Reshaping a nanobody against a cytochrome c domain

The target is a cytochrome c domain-containing protein from the FCB group of bacteria, possibly just one domain of it: MFVNLARNWFVVCLVALTTCGCTASPGRKVYIESGCARCHGGGLSGTQMGPPLKDLQQNWGKDQLLKFLKSPNGYKKQNERLQRIAARFRVPMPAFSMDDTSRGRLADYLLEQSK

The starting binder is a 112-residue nanobody: EVQLVESGGGLVQAGGSLRLSCVASGIGSNLYFAAWYRQPPGNERDWVATIFTSVINYADSVKGRFTVSRDNAKNTLYLQMNSLEPEDTATYYCWDYDKQIWGQGTLVTVSS

Backbone model:
């Protein structure tokens, strides 16, 4: 019983130690709080509802990614690659309400962390 | 097992209104992370609106005409559809993001 709590406490402590001088970035906060991880995973590894987010800089500049994040369905309708990716999943990506500052922080996080 | 059942669809004239319901049932069911989608005849299923806890987002084509609400006590998600247009004709589906399930759908037909 308390051995399992100690194991869970060790995991929490390791995360706390790794965040002591390295708090979660503002972009990661947007990613989590907006619900992106429900479809793309907390580690950007994807789920059955959304693709993994890896090496985004190979296909995305920041300006294009910002336009996509603002209107995913509108942007996708003009992009054959995104249409083929979306066809693999049971649910289309929704749009998310956020201000331009938060969207910029999210885009920066995604481009850096997907590497 | 969690199930979603939509209702409230029907035939309505352009300019009219309908209110759709999505009732979630089963142990552990809720609609805190849910969405409305619609599938026009012969087309792919399109996003209409989401509700993530209390944050609601709408597709541009329905903003100002459609309103999402949730009654937690009844475990029911609503879609109030006003100023309906023939382009709104579709089967409307409820989606649960946590359980990853669709409802069976309810048909809305808007005549001109």
């Amino acid at each position: 019983m308390f051995v399992n709590l100690a194991r869970n406490w060790f995991v929490v402590c390791l995360v706390a130690l790794t965040t002591c001088g390295c708090t979660a970035s503002p972009g990661r906060k947007v990613y989590i709080e907006s619900g992106c991880a429900r479809c793309h995973g907390g580690g950007l590894s994807g789920t059955q509802m959304g693709p993994p987010l890896k090496d985004l800089q190979q296909n995305w500049g920041k300006d294009q990614l910002l336009k996509f994040l603002k209107s995913p369905n509108g942007y996708k309708k003009q992009n054959e690659r995104l249409q083929r990716i979306a066809a693999r999943f049971r649910v289309p990506m929704p749009a998310f309400s956020m201000d331009d500052t938060s969207r910029g922080r999210l885009a920066d996080y995604l481009l850096e962390q997907s590497k | 097992e969690v199930q979603l059942v939509e209702s409230g669809g029907g035939l309505v004239q352009a300019g009219g209104s309908l209110r759709l319901s999505c009732v979630a049932s089963g142990i552990g069911s809720n609609l805190y992370f849910a969405a409305w989608y619609r599938q026009p005849p012969g087309n792919e299923r399109d996003w209409v609106a989401t509700i993530f806890t209390s944050v609601i987002n709408y597709a541009d084509s329905v903003k100002g005409r459609f309103t999402v609400s949730r009654d937690n006590a009844k475990n029911t998600l609503y879609l109030q559809m006003n100023s309906l247009e023939p382009e709104d004709t579709a089967t409307y589906y409820c989606w649960d993001y946590d359980k990853q399930i669709w409802g069976q759908g309810t048909l809305v037909t808007v005549s001109s």

The target site combines helix residues, including Glu33, Ser34 and Arg38, with loops bearing Gly35, Gln48, Met49 and the stretch from Arg90 to Ser97. Numbering is sequential along each chain, without an antibody scheme. All the complexes here are computer models, and the binding outcomes are predictions drawn from them. Each mutant is built on the best design so far, called the reference, and compared with it.

We begin with the binder replacements Asn57→Asp in CDR2 and Asp98→Tyr and Gln100→Gly in CDR3. On the target, Asn57 rests against Phe96, Asp98 forms a salt bridge with Arg38, and Gln100 touches Met49 while making a backbone hydrogen bond to Arg90. For this mutant, we'd expect binding to be far weaker than the reference's. No reliable binding pose emerges. The lost charge pair is one plausible cause, but the three changes cannot be separated.

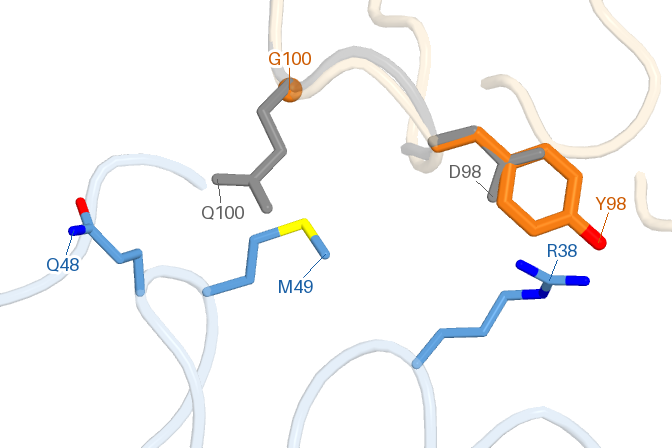
Asp98→Tyr and Gln100→Gly laid onto the earlier pose by target Arg38, Gln48 and Met49, with old side chains gray, new ones orange and target residues blue. Only one of the repeated predictions is pictured each time, with dashes for its possible hydrogen bonds; the text follows the consensus of the predictions, so the two can differ.

Next come Phe52→Tyr, Val55→Leu and Asn57→Gly, all in CDR2. Phe52 touches target Gly35, Val55 has no stable contact, and Asn57 meets target Phe96. Engineered into the reference, these replacements tighten predicted binding, and the mutant becomes the new reference. Tyr52 reaches target Gly35, Arg38 and Phe96, Leu55 lies against Ser34 and Phe96, and Gly57 only grazes the surface. The binder's Thr50 also picks up Phe96. Better enclosure of that greasy ring may explain the gain, though no single replacement can claim it.

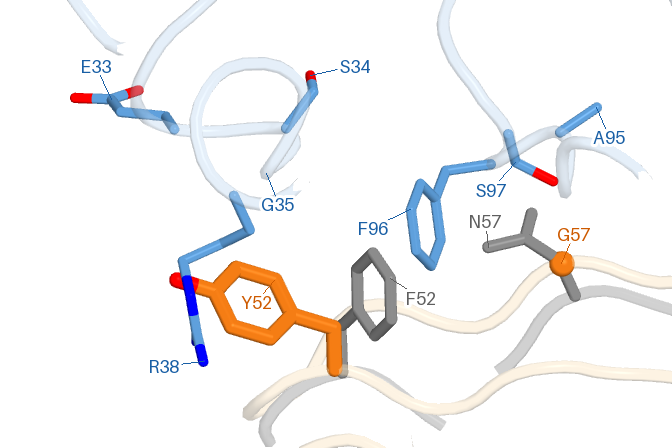
Phe52→Tyr and Asn57→Gly near target Ser34, Gly35, Arg38 and Phe96.

Thr50→Ser removes a methyl group from a CDR2 residue touching target Pro94 and Phe96. The resulting binder is predicted to outperform the reference and takes its place. Ser50 keeps only Phe96, while the binder's Ile56 gains a backbone-to-backbone hydrogen bond with target Ser97. The smaller side chain may let the loop settle closer.

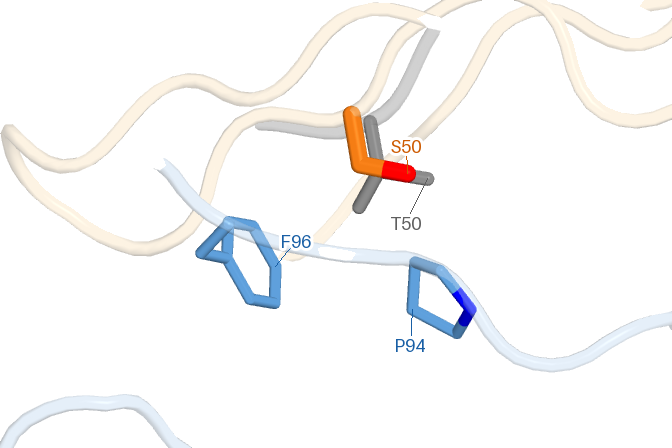
Thr50→Ser beside target Pro94 and Phe96.

Thr53→Arg changes a CDR2 residue with no consistent target contact. With it, the binder's modelled hold tightens, so Arg53 joins the reference. The arginine finds no stable partner either, and the contacts leave the gain unexplained.

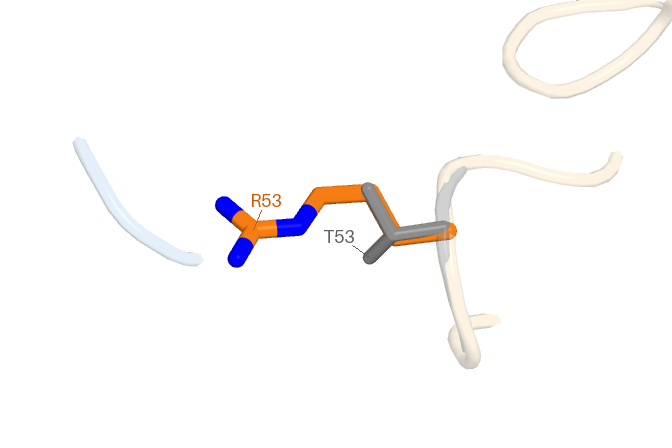
Thr53→Arg, with no target residue close enough to draw.

Leu55→Gln puts a polar amide where the binder meets target Ser34 and Phe96. We'd expect this mutant to bind more weakly than the reference. Gln55 merely brushes target Glu33 and Ser34 and leaves Phe96, probably because an amide is a poorer partner for the ring than leucine's hydrocarbon tip.

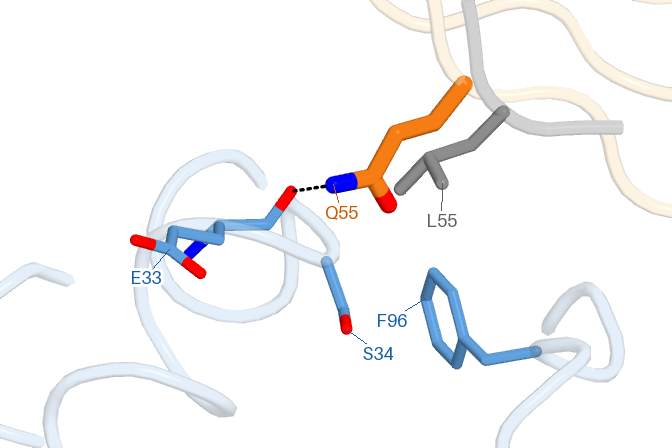
Leu55→Gln near target Glu33, Ser34 and Phe96.

Another mutant combines Ser50→Gly, Tyr52→Lys and, in CDR3, Tyr97→Ser. On the target, Ser50 touches Phe96, Tyr52 spans Ser34, Gly35, Arg38 and Phe96, and Tyr97 now lies against Met49. Together the replacements greatly loosen predicted binding. The model cannot place this binder with confidence. Removing two aromatic rings and bringing a positive charge near target Arg38 could each contribute.

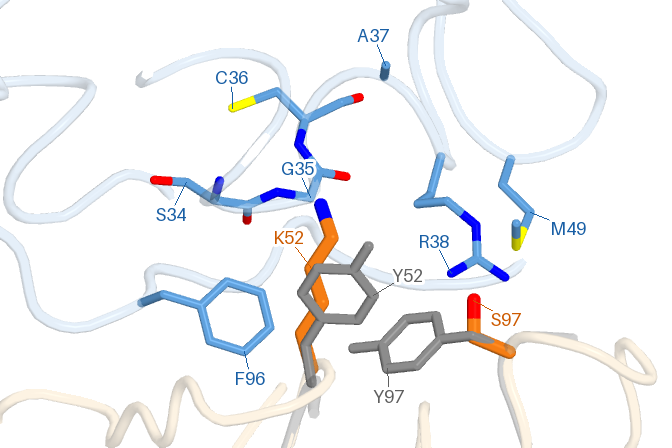
Tyr52→Lys and Tyr97→Ser laid onto the earlier pose, near target Gly35, Arg38, Met49 and Phe96.

Tyr58→Ala trims a CDR2 residue that only skims target Ala95. This binder is predicted to perform like the reference, which stays as it is. Ala58 skims the same residue, suggesting that the ring adds little to the interface.

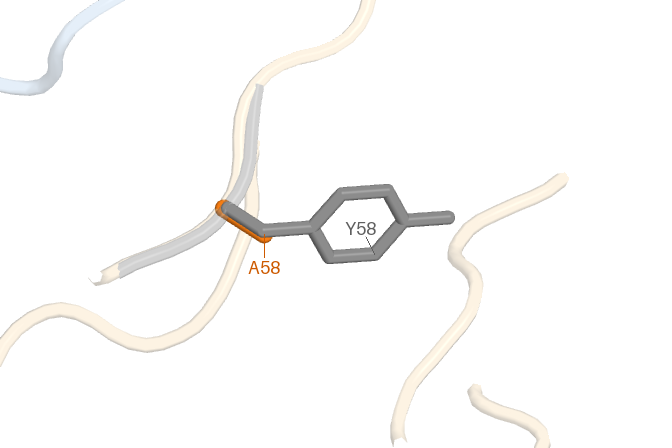
Tyr58→Ala, with no target residue near enough to be shown.

Phe33→Gln replaces a CDR1 ring that sits against target Arg38 and Phe96. The computed hold loosens sharply. Gln33 hardly reaches Arg38, and the damage spreads: binder Leu55, Ile56 and Trp95 lose their links to target Phe96, Ser97 and Arg90, respectively. An aromatic face can lie along an arginine and against another ring, and here it seems to support the surrounding contacts too.

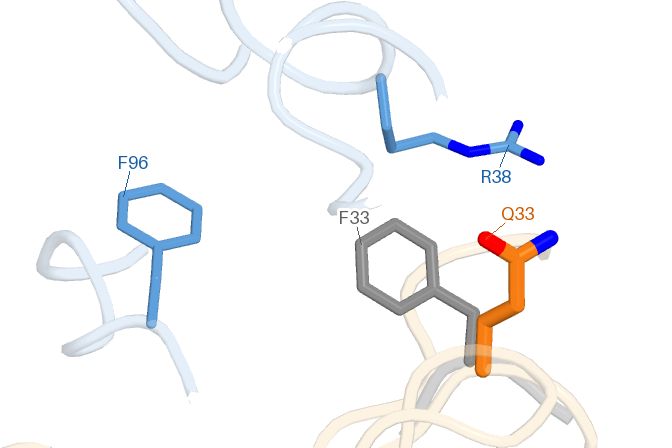
Phe33→Gln beside target Arg38 and Phe96.

Ile56→Thr alters the CDR2 residue whose backbone pairs with that of target Ser97. For this mutant, we'd expect binding on par with the reference's, and Ile56 stays. Thr56 makes the same hydrogen bond. Both side chains branch at the beta carbon, so they may favor a similar backbone shape.

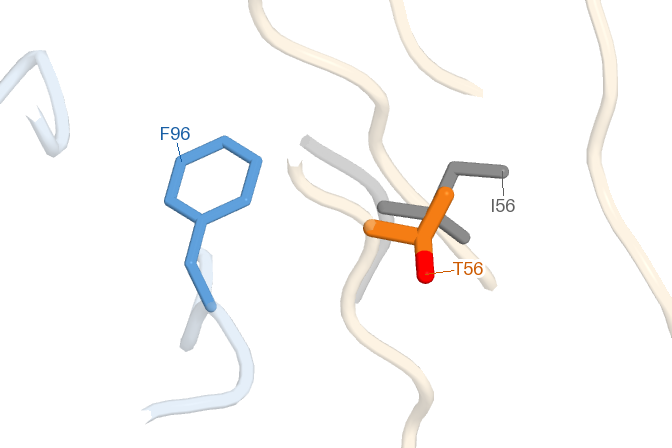
Ile56→Thr near target Phe96.

Tyr52→Gln exchanges the binder ring that spans target Ser34, Gly35, Arg38 and Phe96. Built into the reference, it loosens predicted binding by a wide margin. Gln52 only grazes those residues, binder Phe33 and Leu55 lose target Phe96, and the backbone bond to Ser97 disappears. Framework Glu44 and Asp46 gain polar links to target Lys76 and Asn73, without making up the difference. A broad ring seems necessary to fill this space.

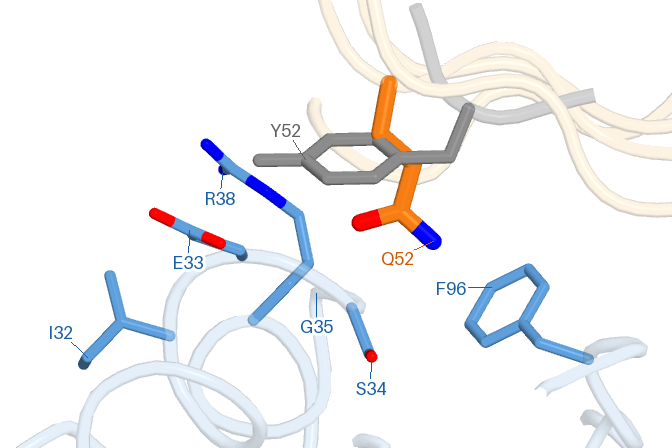
Tyr52→Gln among target Ser34, Gly35, Arg38 and Phe96.

Ser50→Thr restores the methyl group on a binder residue touching target Phe96, now with Arg53 present. The mutant is predicted to underperform the reference. Thr50 regains target Pro94 and binder Tyr52 hydrogen-bonds to Arg38, but Tyr52 loses target Ser34 and binder Phe33 loses Phe96. As in the earlier comparison, serine comes out ahead, perhaps because the methyl crowds its neighbors.

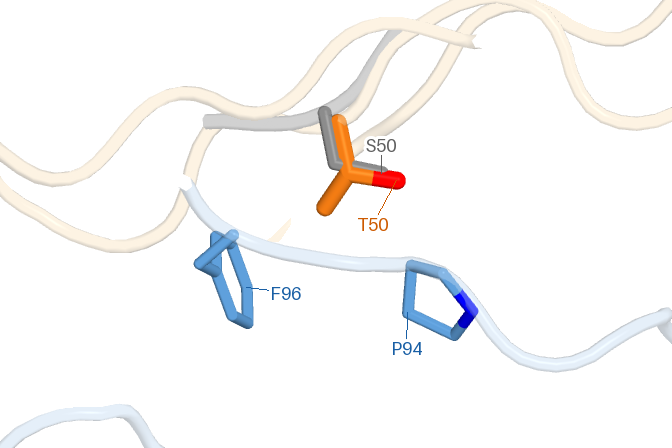
Ser50→Thr next to target Pro94 and Phe96.

Gly57→Arg adds a long, charged side chain where the binder lightly touches target Ala95, Phe96 and Ser97. With it, the modelled hold becomes much looser. Arg57 contacts target Ser34 and Phe96 and hydrogen-bonds to the Ser34 backbone, but the whole pose shifts. Binder Phe33 and Ser50 both lose Phe96. The arginine apparently makes room for itself at the expense of better packing.

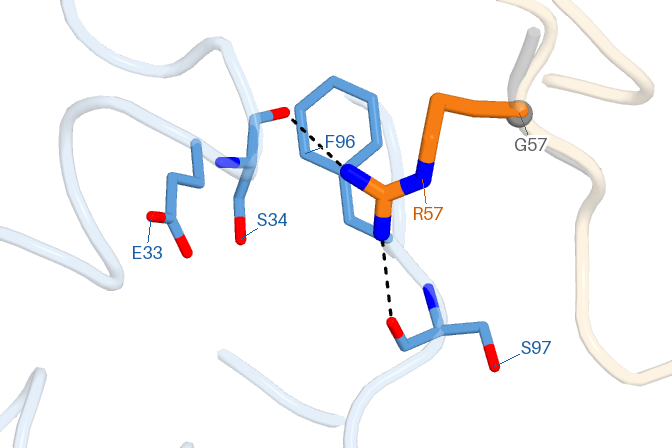
Gly57→Arg, with the old binder laid onto the new pose, near target Glu33, Ser34, Phe96 and Ser97.

Gln100→Arg changes the CDR3 residue that touches target Met49 and makes a backbone hydrogen bond to Arg90. We'd expect binding to match the reference's, so Gln100 remains. Arg100 keeps both interactions and adds a hydrogen bond to target Gln48, while binder Trp95 takes over from Tyr97 against Met49. The extra bond may earn little because water competes for the same polar groups.

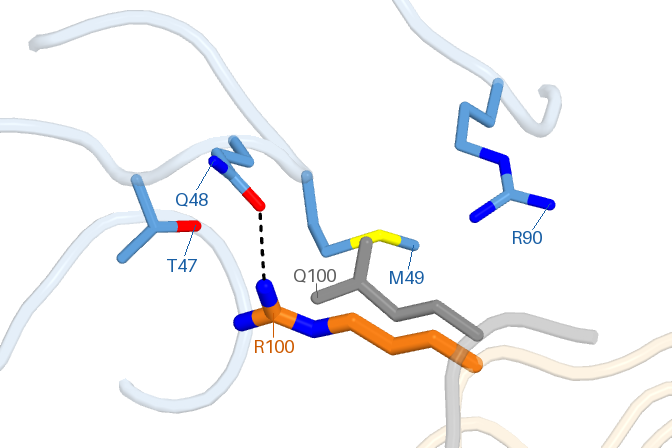
Gln100→Arg near target Gln48, Met49 and Arg90.

Phe33→Tyr, Ile56→Leu and Gln100→Asn come together, one in each CDR. On the target, Phe33 touches Arg38 and Phe96, Ile56 pairs with the Ser97 backbone, and Gln100 meets Met49 and Arg90. Introduced into the reference, they severely loosen predicted binding. Tyr33 keeps its packing and adds a hydrogen bond to the target's Gly35 backbone, but Leu56 loses the Ser97 bond and the shorter Asn100 no longer reaches Met49. Conservative replacements can evidently be costly, though the blame cannot be assigned to one.

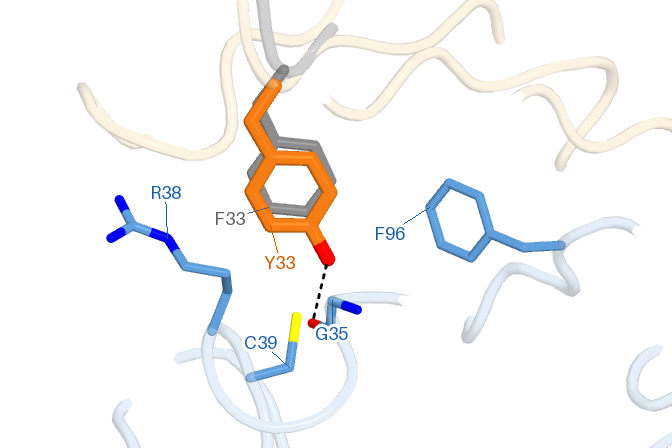
Phe33→Tyr near target Gly35, Arg38, Cys39 and Phe96.

Leu55→Pro puts a rigid residue where the binder's leucine meets target Ser34 and Phe96. This binder is predicted to fall far short of the reference. Pro55 has no lasting target contact, and binder Phe33 and Ser50 also come off Phe96. Proline lacks leucine's reach and restricts the backbone, which may distort CDR2.

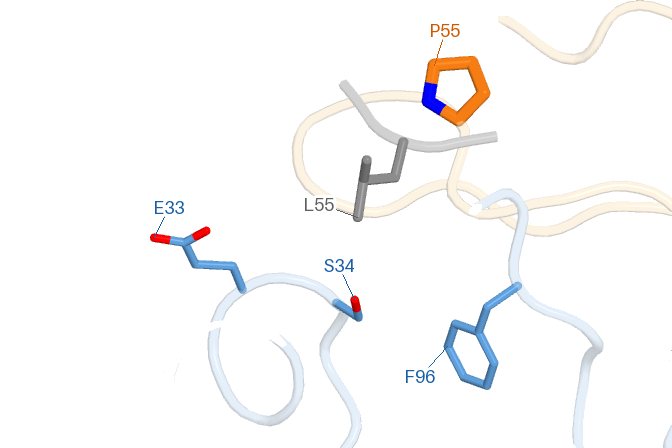
Leu55→Pro near target Glu33, Ser34 and Phe96.

Tyr97→Val shrinks a CDR3 residue lying against target Met49. The binder's predicted hold loosens. Val97 still touches Met49, but binder Trp95 and Gln100 both lose their interactions with target Arg90. The tyrosine may therefore help position the rest of CDR3.

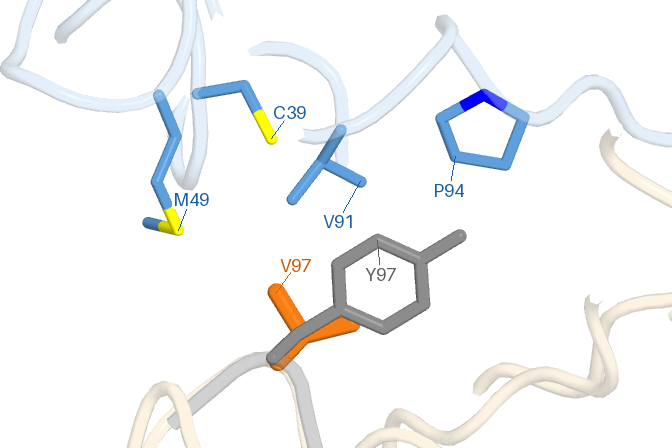
Tyr97→Val among target Cys39, Met49, Val91 and Pro94.

Ser50→Asp, Ile51→Val and Tyr52→Glu rewrite a run of CDR2. Ser50 touches target Phe96, Ile51 just brushes it, and Tyr52 bridges from it to Ser34, Gly35 and Arg38. For this mutant, we'd expect far weaker binding than the reference's. It yields no dependable pose. Even with Arg38 nearby, two carboxylates around a hydrophobic ring are probably costly to strip of water, and the tyrosine's packing is gone as well.

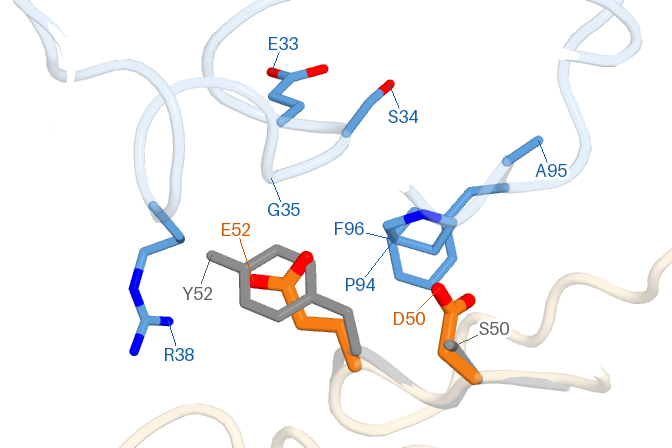
Tyr52→Glu and Ser50→Asp laid onto the earlier pose, near target Gly35, Arg38, Pro94 and Phe96.

Leu55→Phe places a larger hydrophobic side chain at the binder position touching target Ser34 and Phe96. In the reference background, it loosens predicted binding. Phe55 keeps target Phe96 but trades Ser34 for Glu33. Since glutamine and proline also fall short, this spot seems to need leucine's shape as well as its greasiness.

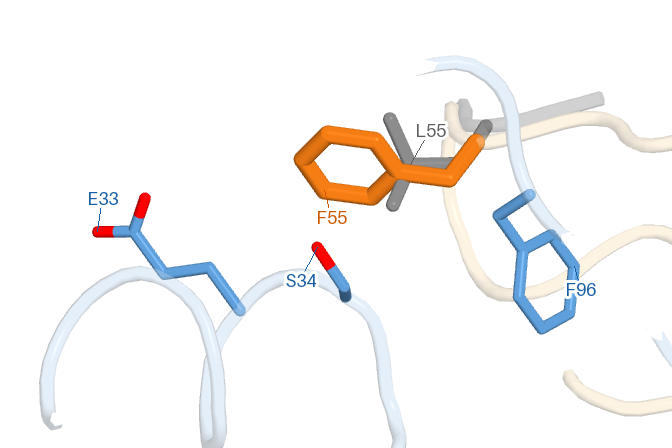
Leu55→Phe beside target Glu33, Ser34 and Phe96.

The best design overall carries Thr50→Ser, Phe52→Tyr, Thr53→Arg, Val55→Leu and Asn57→Gly, all in CDR2. It is predicted to bind far better than the starting nanobody, although its modelled interface is only moderately certain.

Its sequence is: EVQLVESGGGLVQAGGSLRLSCVASGIGSNLYFAAWYRQPPGNERDWVASIYRSLIGYADSVKGRFTVSRDNAKNTLYLQMNSLEPEDTATYYCWDYDKQIWGQGTLVTVSS

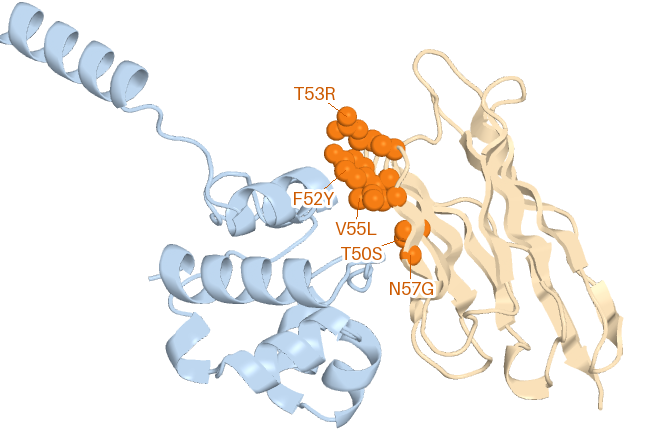
The final complex, with the target pale blue, the binder pale orange and side chains that differ from the start shown as orange spheres.

The predictions favor a binder that closes around target Phe96 and Arg38. That means aromatic rings at binder positions 33 and 52, leucine at 55, small residues at 50 and 57, and a backbone at 56 that pairs with target Ser97, as it does with isoleucine or threonine. Arginine is favored at 53, for reasons the contacts do not reveal.

In CDR3, the favored design keeps Tyr97 against target Met49, a long glutamine or arginine at 100 reaching Met49 and Arg90, and Asp98 paired with Arg38, though that salt bridge is never tested alone. Binder Tyr37, Trp47, Trp95 and Trp102 cover the target loop from Arg90 to Ala95, and framework Asp60 hydrogen-bonds to target Ser71, but none of these is varied.

The models argue against trading the interface rings for polar or smaller side chains, putting proline at 55, and crowding Phe96 with charge or extra bulk. They also give no reason to chase an added hydrogen bond when it disturbs the packing around that ring.